# Antibody Fv variants against a bacterial GIY-YIG domain-containing protein

Target, a GIY-YIG domain-containing protein: MAFYVYIMTNKPRGTLYCGQTDDINRRAWEHRNRLIKGFTYKYNCQMLVWYAGFDTREAAIDRERQIKNWTRAWKIDLVEKTNPEWRDLATALI

Starting Fv, with heavy (HC) and light (LC) chains each numbered sequentially: VH: QVQLQQSGPRLVRPSQTLSLTCAISGDSVSNRRYEWSWIRQSPSRGLEWLGRTLRYSRWRNYYAVSVKSRITVNPDTSRNQFTLQLNSVTPEDTALYYCAREYSDIDTIGTFDYWGQGTLVTVSS VL: QSALTQPASVSGSPGQSITISCTGTSSDIGGGGYVSWYQQHPDKAPKVLLYDVSKRPSGVSSRFSGSKSGNTASLTISGLQAEDQADYHCSSEDSNNEVVFGGGTKLTVL

A model of the two together, with the target as the first chain:
């Protein structure tokens, strides 16, 4: 899988940012180090708490658009299904 | 139009349980877009958030540390309301109590866009 | 005690602009916490004025504006009117997901 949709946060059940990338390791590192101006910089979203891989860019973009339109409750449910302790998943990326 | 209507006793004895009800019209307590809070106001402490109930995949409750050992907030979907129970009250719990709808849509929370009319609860012997 | 610090009172004359500050810490306003402002007239429930620092709900005058820098948020009221005389409260969310309020500011319109 070469394309990813991901969710960043500033704390457990905090401010949520949904994004798309073709390099999840670099993008997570960039957000953690506050190198990307915008939403995650403004709200200090440095923790990667959810991601999923996709075979095509179009599938990832469609899923990102879908998740961005979800309610906060649905995004939190999505994260907690696989990451109930809100761990920073970037620490396990290689 | 959304309205929050409060009810409950206005005088409570020390060590008893304070119970208040907030009835909702124009929206549903189970609406996942919103969260439902209790807030109180006193001259000495100003506005003080007490706790919230909300619907994710299931009902969740979150309480302020200062009251978490004594508080329960319960939704009631059949009556479209939510309640506050505060156990073991003291005169320091005397305050004007509000229920409020909290905006929780999209990525953020942090605003109370509809408030109940307020209930002044006095705790005294 | 309030986690956010506001001046106890401010005053201004009709037509002037005034600013009310709300100062927190790196664990609330400074840590990416949202900021809301509420107007409260005597014997009334608070009414939301601004949310997410600077956004106005429908029906709120453009005379009300908000900003944030570091640990401090500001509410600015331009073109003061007599009806603006009220208490003003700020709020944010801390690192434990608790809603925190400022102590409130009494605005007097002279």
């Amino acid at each position: 899988m070469a394309f990813y949709v991901y969710i960043m946060t500033n704390k457990p059940r905090g401010t949520l940012y949904c994004g798309q990338t073709d390099d999840i390791n670099r993008r997570a590192w960039e957000h953690r180090n506050r190198l990307i101006k915008g939403f995650t910089y403004k709200y200090n979203c440095q923790m990667l708490v959810w991601y999923a891989g996709f075979d095509t860019r179009e599938a990832a973009i469609d899923r990102e658009r879908q998740i961005k339109n979800w309610t906060r409750a649905w995004k939190i449910d999505l994260v907690e299904k696989t990451n109930p302790e809100w761990r920073d998943l970037a620490t396990a990326l290689i | 139009q959304v309205q929050l209507q409060q009810s409950g006793p206005r005088l409570v004895r020390p060590s008893q349980t304070l119970s208040l009800t907030c009835a909702i019209s124009g929206d549903s307590v189970s609406n996942r877009r919103y969260e439902w809070s209790w807030i109180r106001q006193s001259p000495s402490r100003g506005l003080e958030w007490l706790g919230r109930t909300l619907r994710y995949s299931r009902w969740r409750n979150y309480y302020a540390v200062s009251v978490k050992s004594r508080i329960t907030v319960n939704p009631d979907t059949s009556r479209n309301q939510f309640t506050l129970q505060l156990n073991s009250v003291t005169p320091e719990d005397t305050a004007l109590y509000y229920c409020a709808r909290e905006y929780s849509d999209i990525d953020t929370i942090g605003t109370f866009d509809y408030w109940g009319q307020g209930t002044l609860v006095t705790v005294s012997s | 005690q309030s986690a956010l610090t506001q001046p106890a009172s401010v005053s201004g004359s009709p037509g002037q602009s005034i600013t009310i500050s709300c100062t927190g810490t790196s664990s609330d306003i400074g840590g990416g916490g949202y900021v809301s402002w509420y107007q409260q007239h005597p014997d009334k429930a608070p009414k939301v004025l601004l949310y997410d620092v600077s956004k106005r709900p429908s029906g709120v005058s453009s005379r009300f504006s908000g900003s944030k820098s570091g640990n401090t948020a500001s509410l600015t009221i331009s073109g003061l009117q007599a009806e603006d005389q009220a208490d003003y409260h700020c709020s944010s969310e801390d690192s434990n997901n608790e809603v925190v309020f400022g102590g409130g500011t009494k605005l007097t319109v002279l």

All structures and binding outcomes here came from computation, not from measurement.

## Candidate 1: HC R60N + HC S104W

HC R60 in CDR-H2 formed a salt bridge with target E80, while HC S104 in CDR-H3 only grazed target R72. With both replaced, the candidate was predicted to bind worse than the starting Fv, which remained the template. Its placement on the target was uncertain. Neutral asparagine cannot keep a salt bridge and tryptophan may have been too bulky, so either could have contributed.

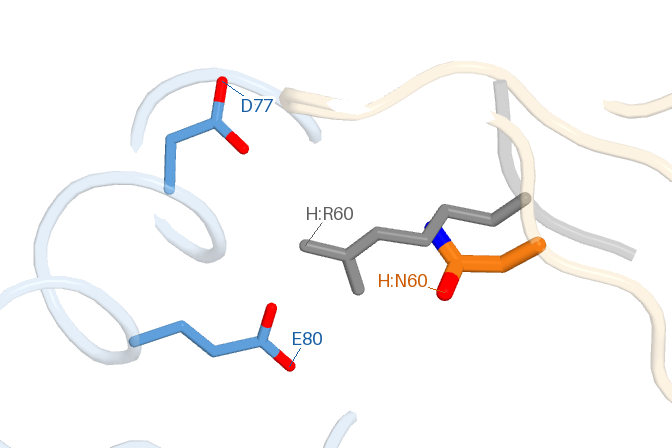
HC R60N near target D77 and E80, with the old side chain gray, the new one orange and target residues blue. Only one of the repeated predictions is pictured each time, with dashes for its possible hydrogen bonds; only those that persist from model to model count as bonds in the text.

## Candidate 2: LC D94E + LC N97E

In CDR-L3, LC D94 hydrogen-bonded through its backbone to target K11, and LC N97 bonded to the backbone of target P12 and R13. Glutamate at both sites made predicted binding worse. No reliable complex emerged. Although acids might seem suited to this basic loop, the longer side chains may have upset its hydrogen-bond geometry.

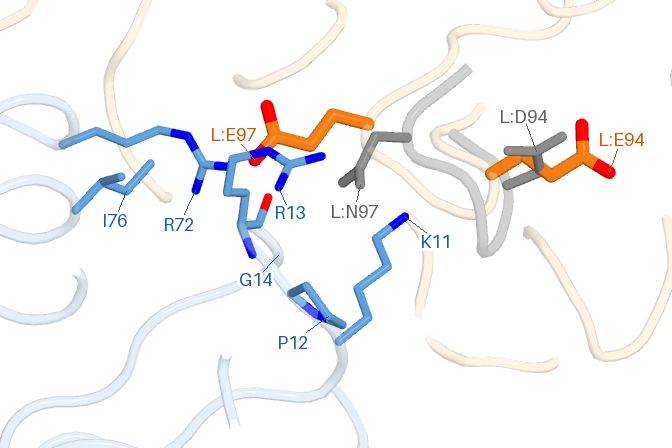
LC D94E + LC N97E, overlaid on the template's pose near target K11, P12 and R13.

## Candidate 3: LC Y34L + LC N97W

LC Y34 in CDR-L1 rested against target Y43, and LC N97 held the target backbone at P12 and R13. This pair was predicted to bind worse, and its binding mode was unresolved. Plausible costs were the loss of aromatic packing and the exchange of a small amide for a large ring.

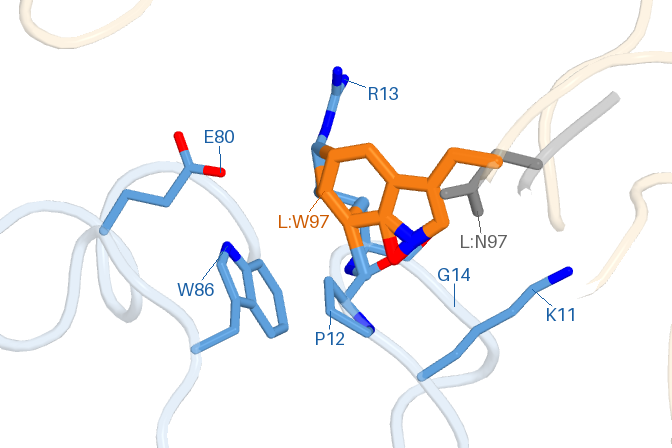
LC N97W beside target K11, P12, R13 and G14.

## Candidate 4: HC S57N + HC I106D

The backbone of HC S57 in CDR-H2 hydrogen-bonded to target D77, while HC I106 in CDR-H3 scarcely reached target W70 and K75. Predicted to bind far better, this candidate became the template.

HC N57 lay against target D77. HC D106 formed a salt bridge with target K75 and a backbone hydrogen bond to target T15. Elsewhere, HC I109 met target G14, and LC Y34 gained hydrogen bonds to target N10 and the T15 backbone. Trading an underused hydrophobic group for an acid beside lysine probably helped, though the pairing left each substitution's share unknown.

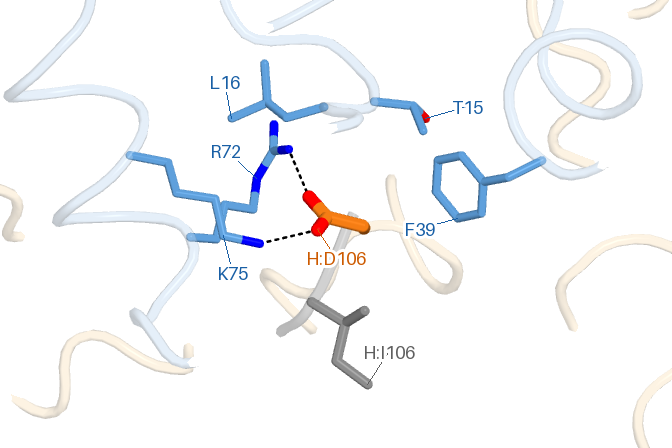
HC I106D near target T15, R72 and K75, with the old binder overlaid on the new pose.

## Candidate 5: HC S104L

Leucine replaced HC S104, which lightly touched target R72. The candidate was predicted to bind worse. Leucine did pack against R72, and HC D107 gained a salt bridge to target K75, but HC D106 lost its own. LC Y34 also lost its bonds to target N10 and the T15 backbone. The added bulk apparently bought local packing by disturbing polar contacts elsewhere.

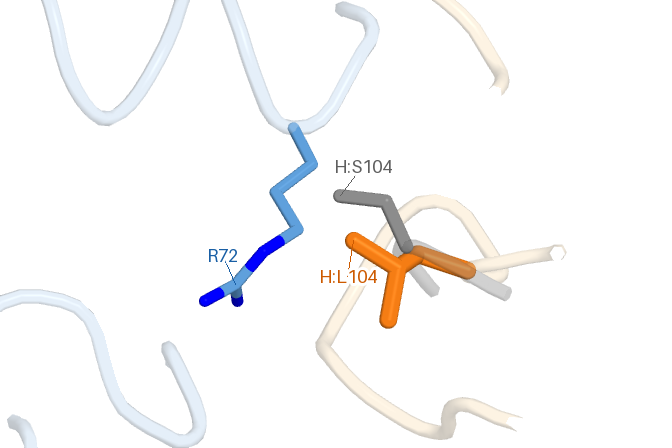
HC S104L beside target R72.

## Candidate 6: HC R32G + LC G32D

HC R32 in CDR-H1 lay across target A73 and W74, whereas LC G32 in CDR-L1 only brushed target N10, K42 and Y43. Predicted binding was far worse after these substitutions. The model offered no dependable contacts. Glycine would have removed the packing against the target helix, but a cost from the new aspartate could not be excluded.

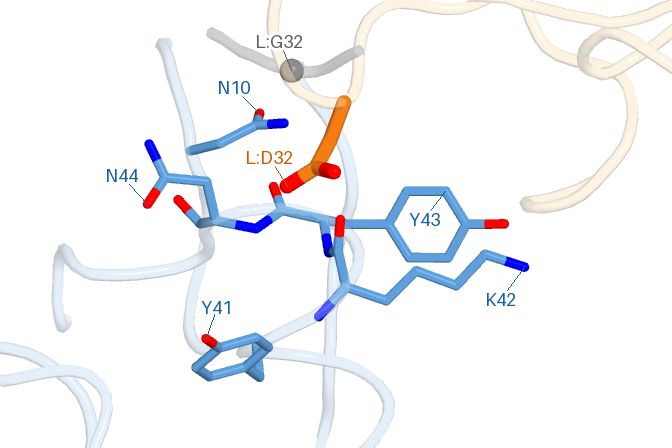
LC G32D near target N10, K42 and Y43.

## Candidate 7: HC R55A + HC R60K

Of these CDR-H2 arginines, HC R55 had marginal contact with target A73, and HC R60 paired with target E80. The candidate was predicted to bind far worse and could not be placed with confidence. Lysine kept the charge but perhaps lacked arginine's reach, or R55 may have supported the loop's shape.

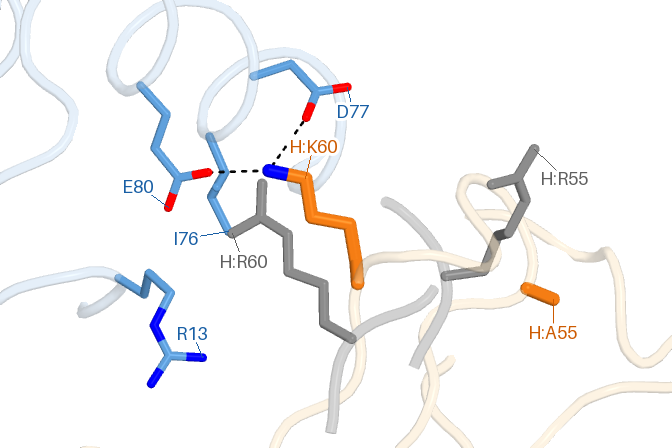
HC R55A + HC R60K with target R13, I76, D77 and E80.

## Candidate 8: LC Y34S + LC D94Y

LC Y34 hydrogen-bonded to target N10 and T15 and packed against T15 and Y43, while the LC D94 backbone bonded to target K11. Replacing both gave far worse predicted binding, with no trustworthy geometry. Serine has a hydroxyl but probably could not reach tyrosine's partners, and a ring at LC 94 may have distorted CDR-L3.

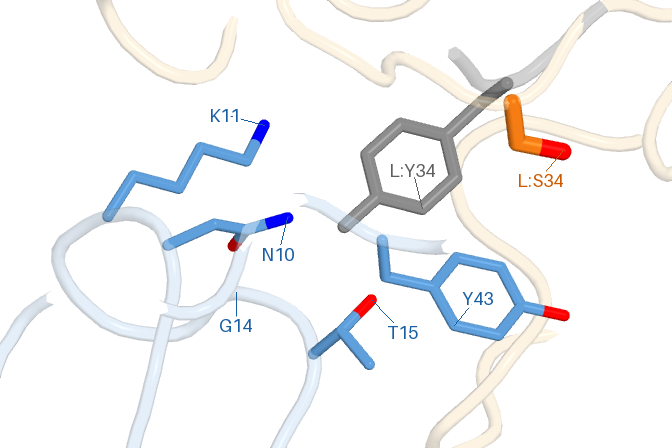
LC Y34S, overlaid on the template's pose near target N10, T15 and Y43.

## Candidate 9: HC Y56G + HC N57S

In CDR-H2, HC Y56 covered target A73 and I76, and HC N57 leaned on target D77. This candidate was predicted to bind worse. Glycine barely reached the helix, although HC S57 regained its backbone bond to D77 and HC R60 added a salt bridge there. HC R32, HC I109 and LC Y34 lost contacts with target A73, G14 and N10, respectively. Uncovering the helix's hydrophobic patch was the likelier cost.

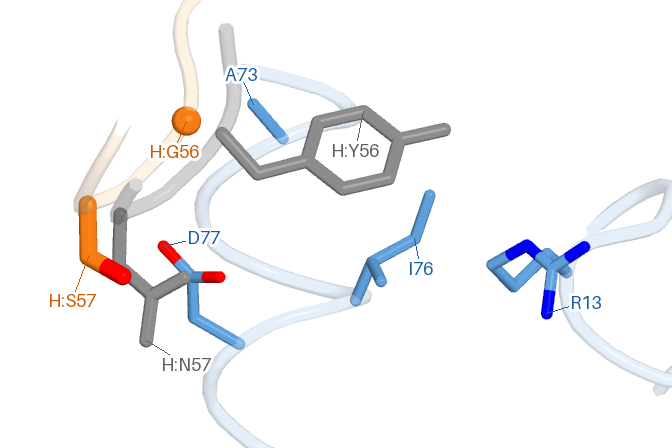
HC Y56G + HC N57S near target A73, I76 and D77.

## Candidate 10: HC R32M + LC D52I

HC R32 packed against target A73 and W74. LC D52 in CDR-L2 formed a salt bridge with target K42 and both hydrogen-bonded to and rested on target Y43. With hydrophobic residues at both sites, the Fv was predicted to bind far worse. Its orientation was unclear. Isoleucine cannot supply aspartate's polar bonds, and losing the charge at HC 32 may also have mattered.

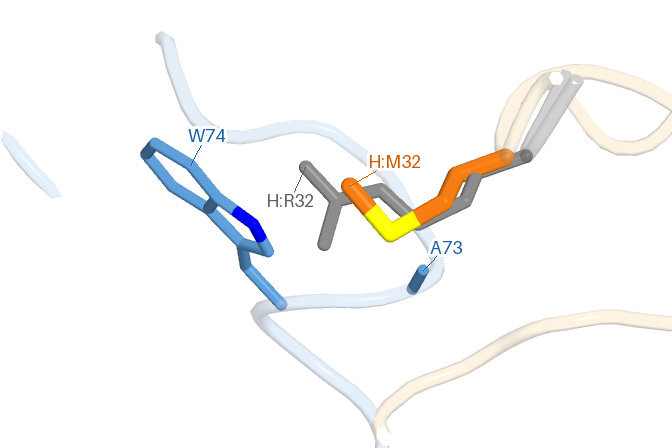
HC R32M beside target A73 and W74.

## Candidate 11: HC R32K

Lysine took the place of the arginine lying on target A73 and W74. Predicted binding was about the same, and the template kept arginine. HC K32 still packed against A73, though not W74, suggesting that another long, basic side chain could serve here.

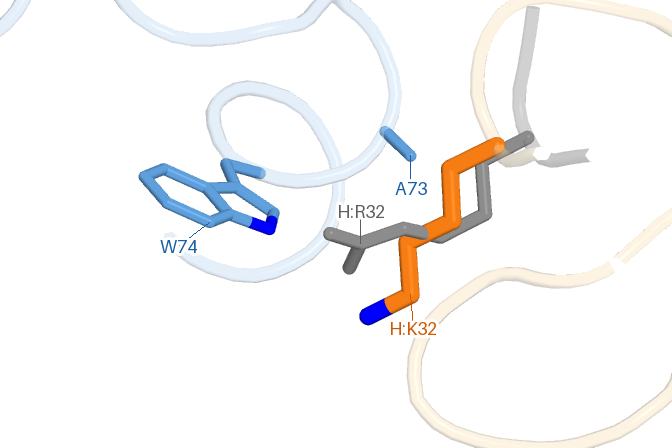
HC R32K beside target A73 and W74.

## Candidate 12: HC S104A

This substitution removed the hydroxyl from HC S104, at the fringe of target R72. The candidate was predicted to bind worse. Alanine touched R72 just as lightly, yet HC R32, HC I109 and LC Y34 lost their respective contacts with target A73, G14 and N10. Local contacts did not explain this. Since leucine also fared worse, serine's hydroxyl may have helped shape CDR-H3.

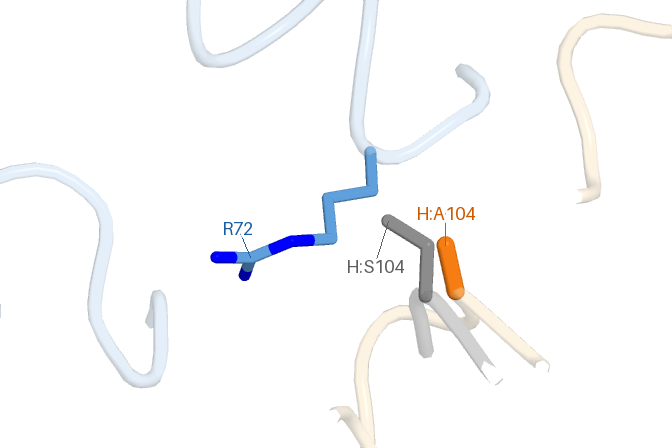
HC S104A beside target R72.

## Candidate 13: LC G32Y + LC N97D

LC G32 skimmed target N10, K42 and Y43, while LC N97 packed against target K11 and bonded to the P12 backbone. Together, the substitutions worsened predicted binding.

LC Y32 packed against target N10 and K11, and LC D97 formed salt bridges with K11 and R13. HC D105 and HC D106 gained backbone bonds to target R72 and L16, respectively. However, LC Y34 lost its packing with target Y43, and LC D94 its bond to K11. The new contacts apparently did not repay those displaced.

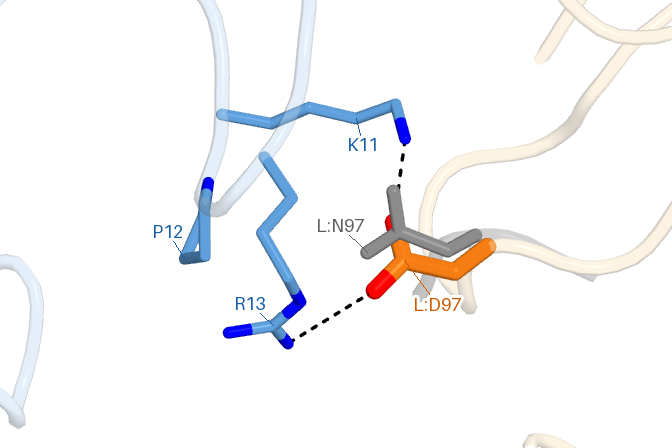
LC N97D with target K11, P12 and R13.

## Candidate 14: LC G31L

LC G31 in CDR-L1 made only glancing contact with target Y43 and N44. With leucine there, the candidate was predicted to bind better and became the template. LC L31 packed against target K11, and the backbones of LC G30 and L31 hydrogen-bonded to target N44. Leucine probably covered the hydrocarbon part of the lysine while steadying a glycine-rich loop.

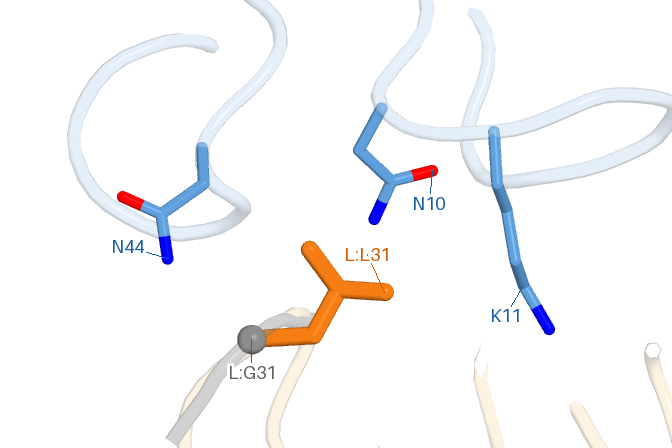
LC G31L near target N10, K11 and N44.

## Candidate 15: HC D106T

Threonine replaced HC D106, the salt-bridge partner of target K75. The result was predicted to bind worse. HC T106 merely grazed target R72, and LC D52 lost its salt bridge to target K42. This single substitution supported the inference that the site preferred a negative charge, which neither threonine nor the original isoleucine offered.

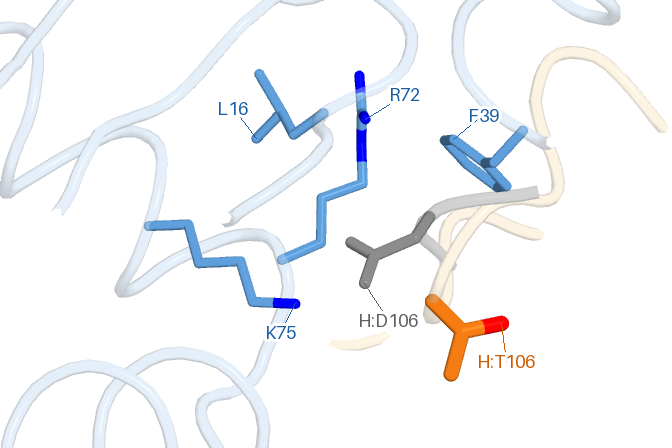
HC D106T with target L16, F39, R72 and K75.

## Candidate 16: HC N57S + LC G32Y

HC N57 met target D77 through packing and a backbone hydrogen bond, while LC G32 hardly touched target N10 and Y43. This combination was predicted to bind better and was carried forward.

HC S57 bonded to D77 through both backbone and side chain, LC Y32 packed against target N10 and K11, and HC D106 settled against target L16. The bonds from LC G30 and L31 to target N44 disappeared. Both substitutions had appeared in candidates predicted to bind worse, which cast suspicion on their earlier partners, HC Y56G and LC N97D, although the template had also changed.

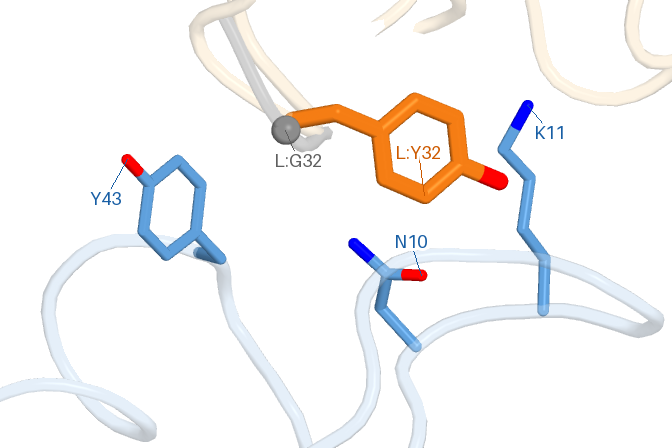
LC G32Y near target N10, K11 and Y43.

## The resulting design

Candidate 16 was the best overall and was predicted to bind far better than the start. It carried HC I106D + LC G31L + LC G32Y, with HC 57 back at serine, and its interface was modelled with confidence.

Final sequence: VH: QVQLQQSGPRLVRPSQTLSLTCAISGDSVSNRRYEWSWIRQSPSRGLEWLGRTLRYSRWRNYYAVSVKSRITVNPDTSRNQFTLQLNSVTPEDTALYYCAREYSDDDTIGTFDYWGQGTLVTVSS VL: QSALTQPASVSGSPGQSITISCTGTSSDIGLYGYVSWYQQHPDKAPKVLLYDVSKRPSGVSSRFSGSKSGNTASLTISGLQAEDQADYHCSSEDSNNEVVFGGGTKLTVL

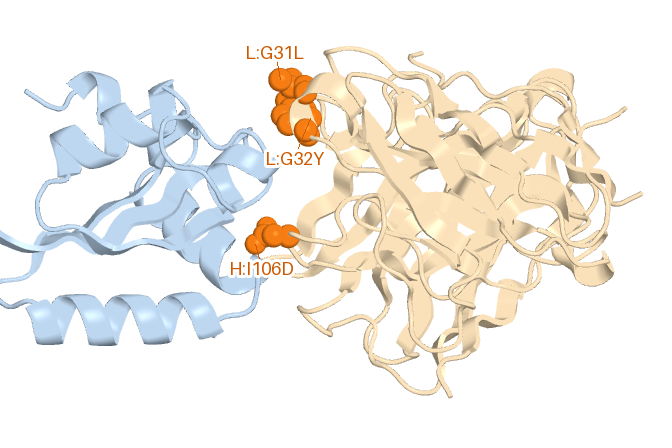
The final complex, with the target pale blue, the binder pale orange and side chains differing from the start as orange spheres.

## What the predictions favored

Along the target helix from R72 to E80, the predictions favored complementary charges around a hydrophobic patch. An aspartate at HC 106 paired with target R72 and K75, and an arginine at HC 60 with target E80. The HC Y56 ring covered target A73 and I76, HC S57 bonded to target D77, and HC 32 accepted arginine or lysine.

Around target N10 and K11, the preferred design had leucine and tyrosine in place of glycines at LC 31 and 32. It kept LC Y34 spanning target N10, T15 and Y43, and acids at LC 52 and 93 facing target K42 and K11. LC D94 and N97 hydrogen-bonded to the target's K11–P12 loop, and HC Y62 held target R13.

Single substitutions argued against leucine or alanine at HC 104 and threonine at HC 106. Paired ones cautioned, less specifically, against removing the rings of HC Y56 and LC Y34, stripping the charge from HC R32 or LC D52, and replacing HC R60, LC D94 or LC N97. New contacts tended to improve predicted binding when this established network survived.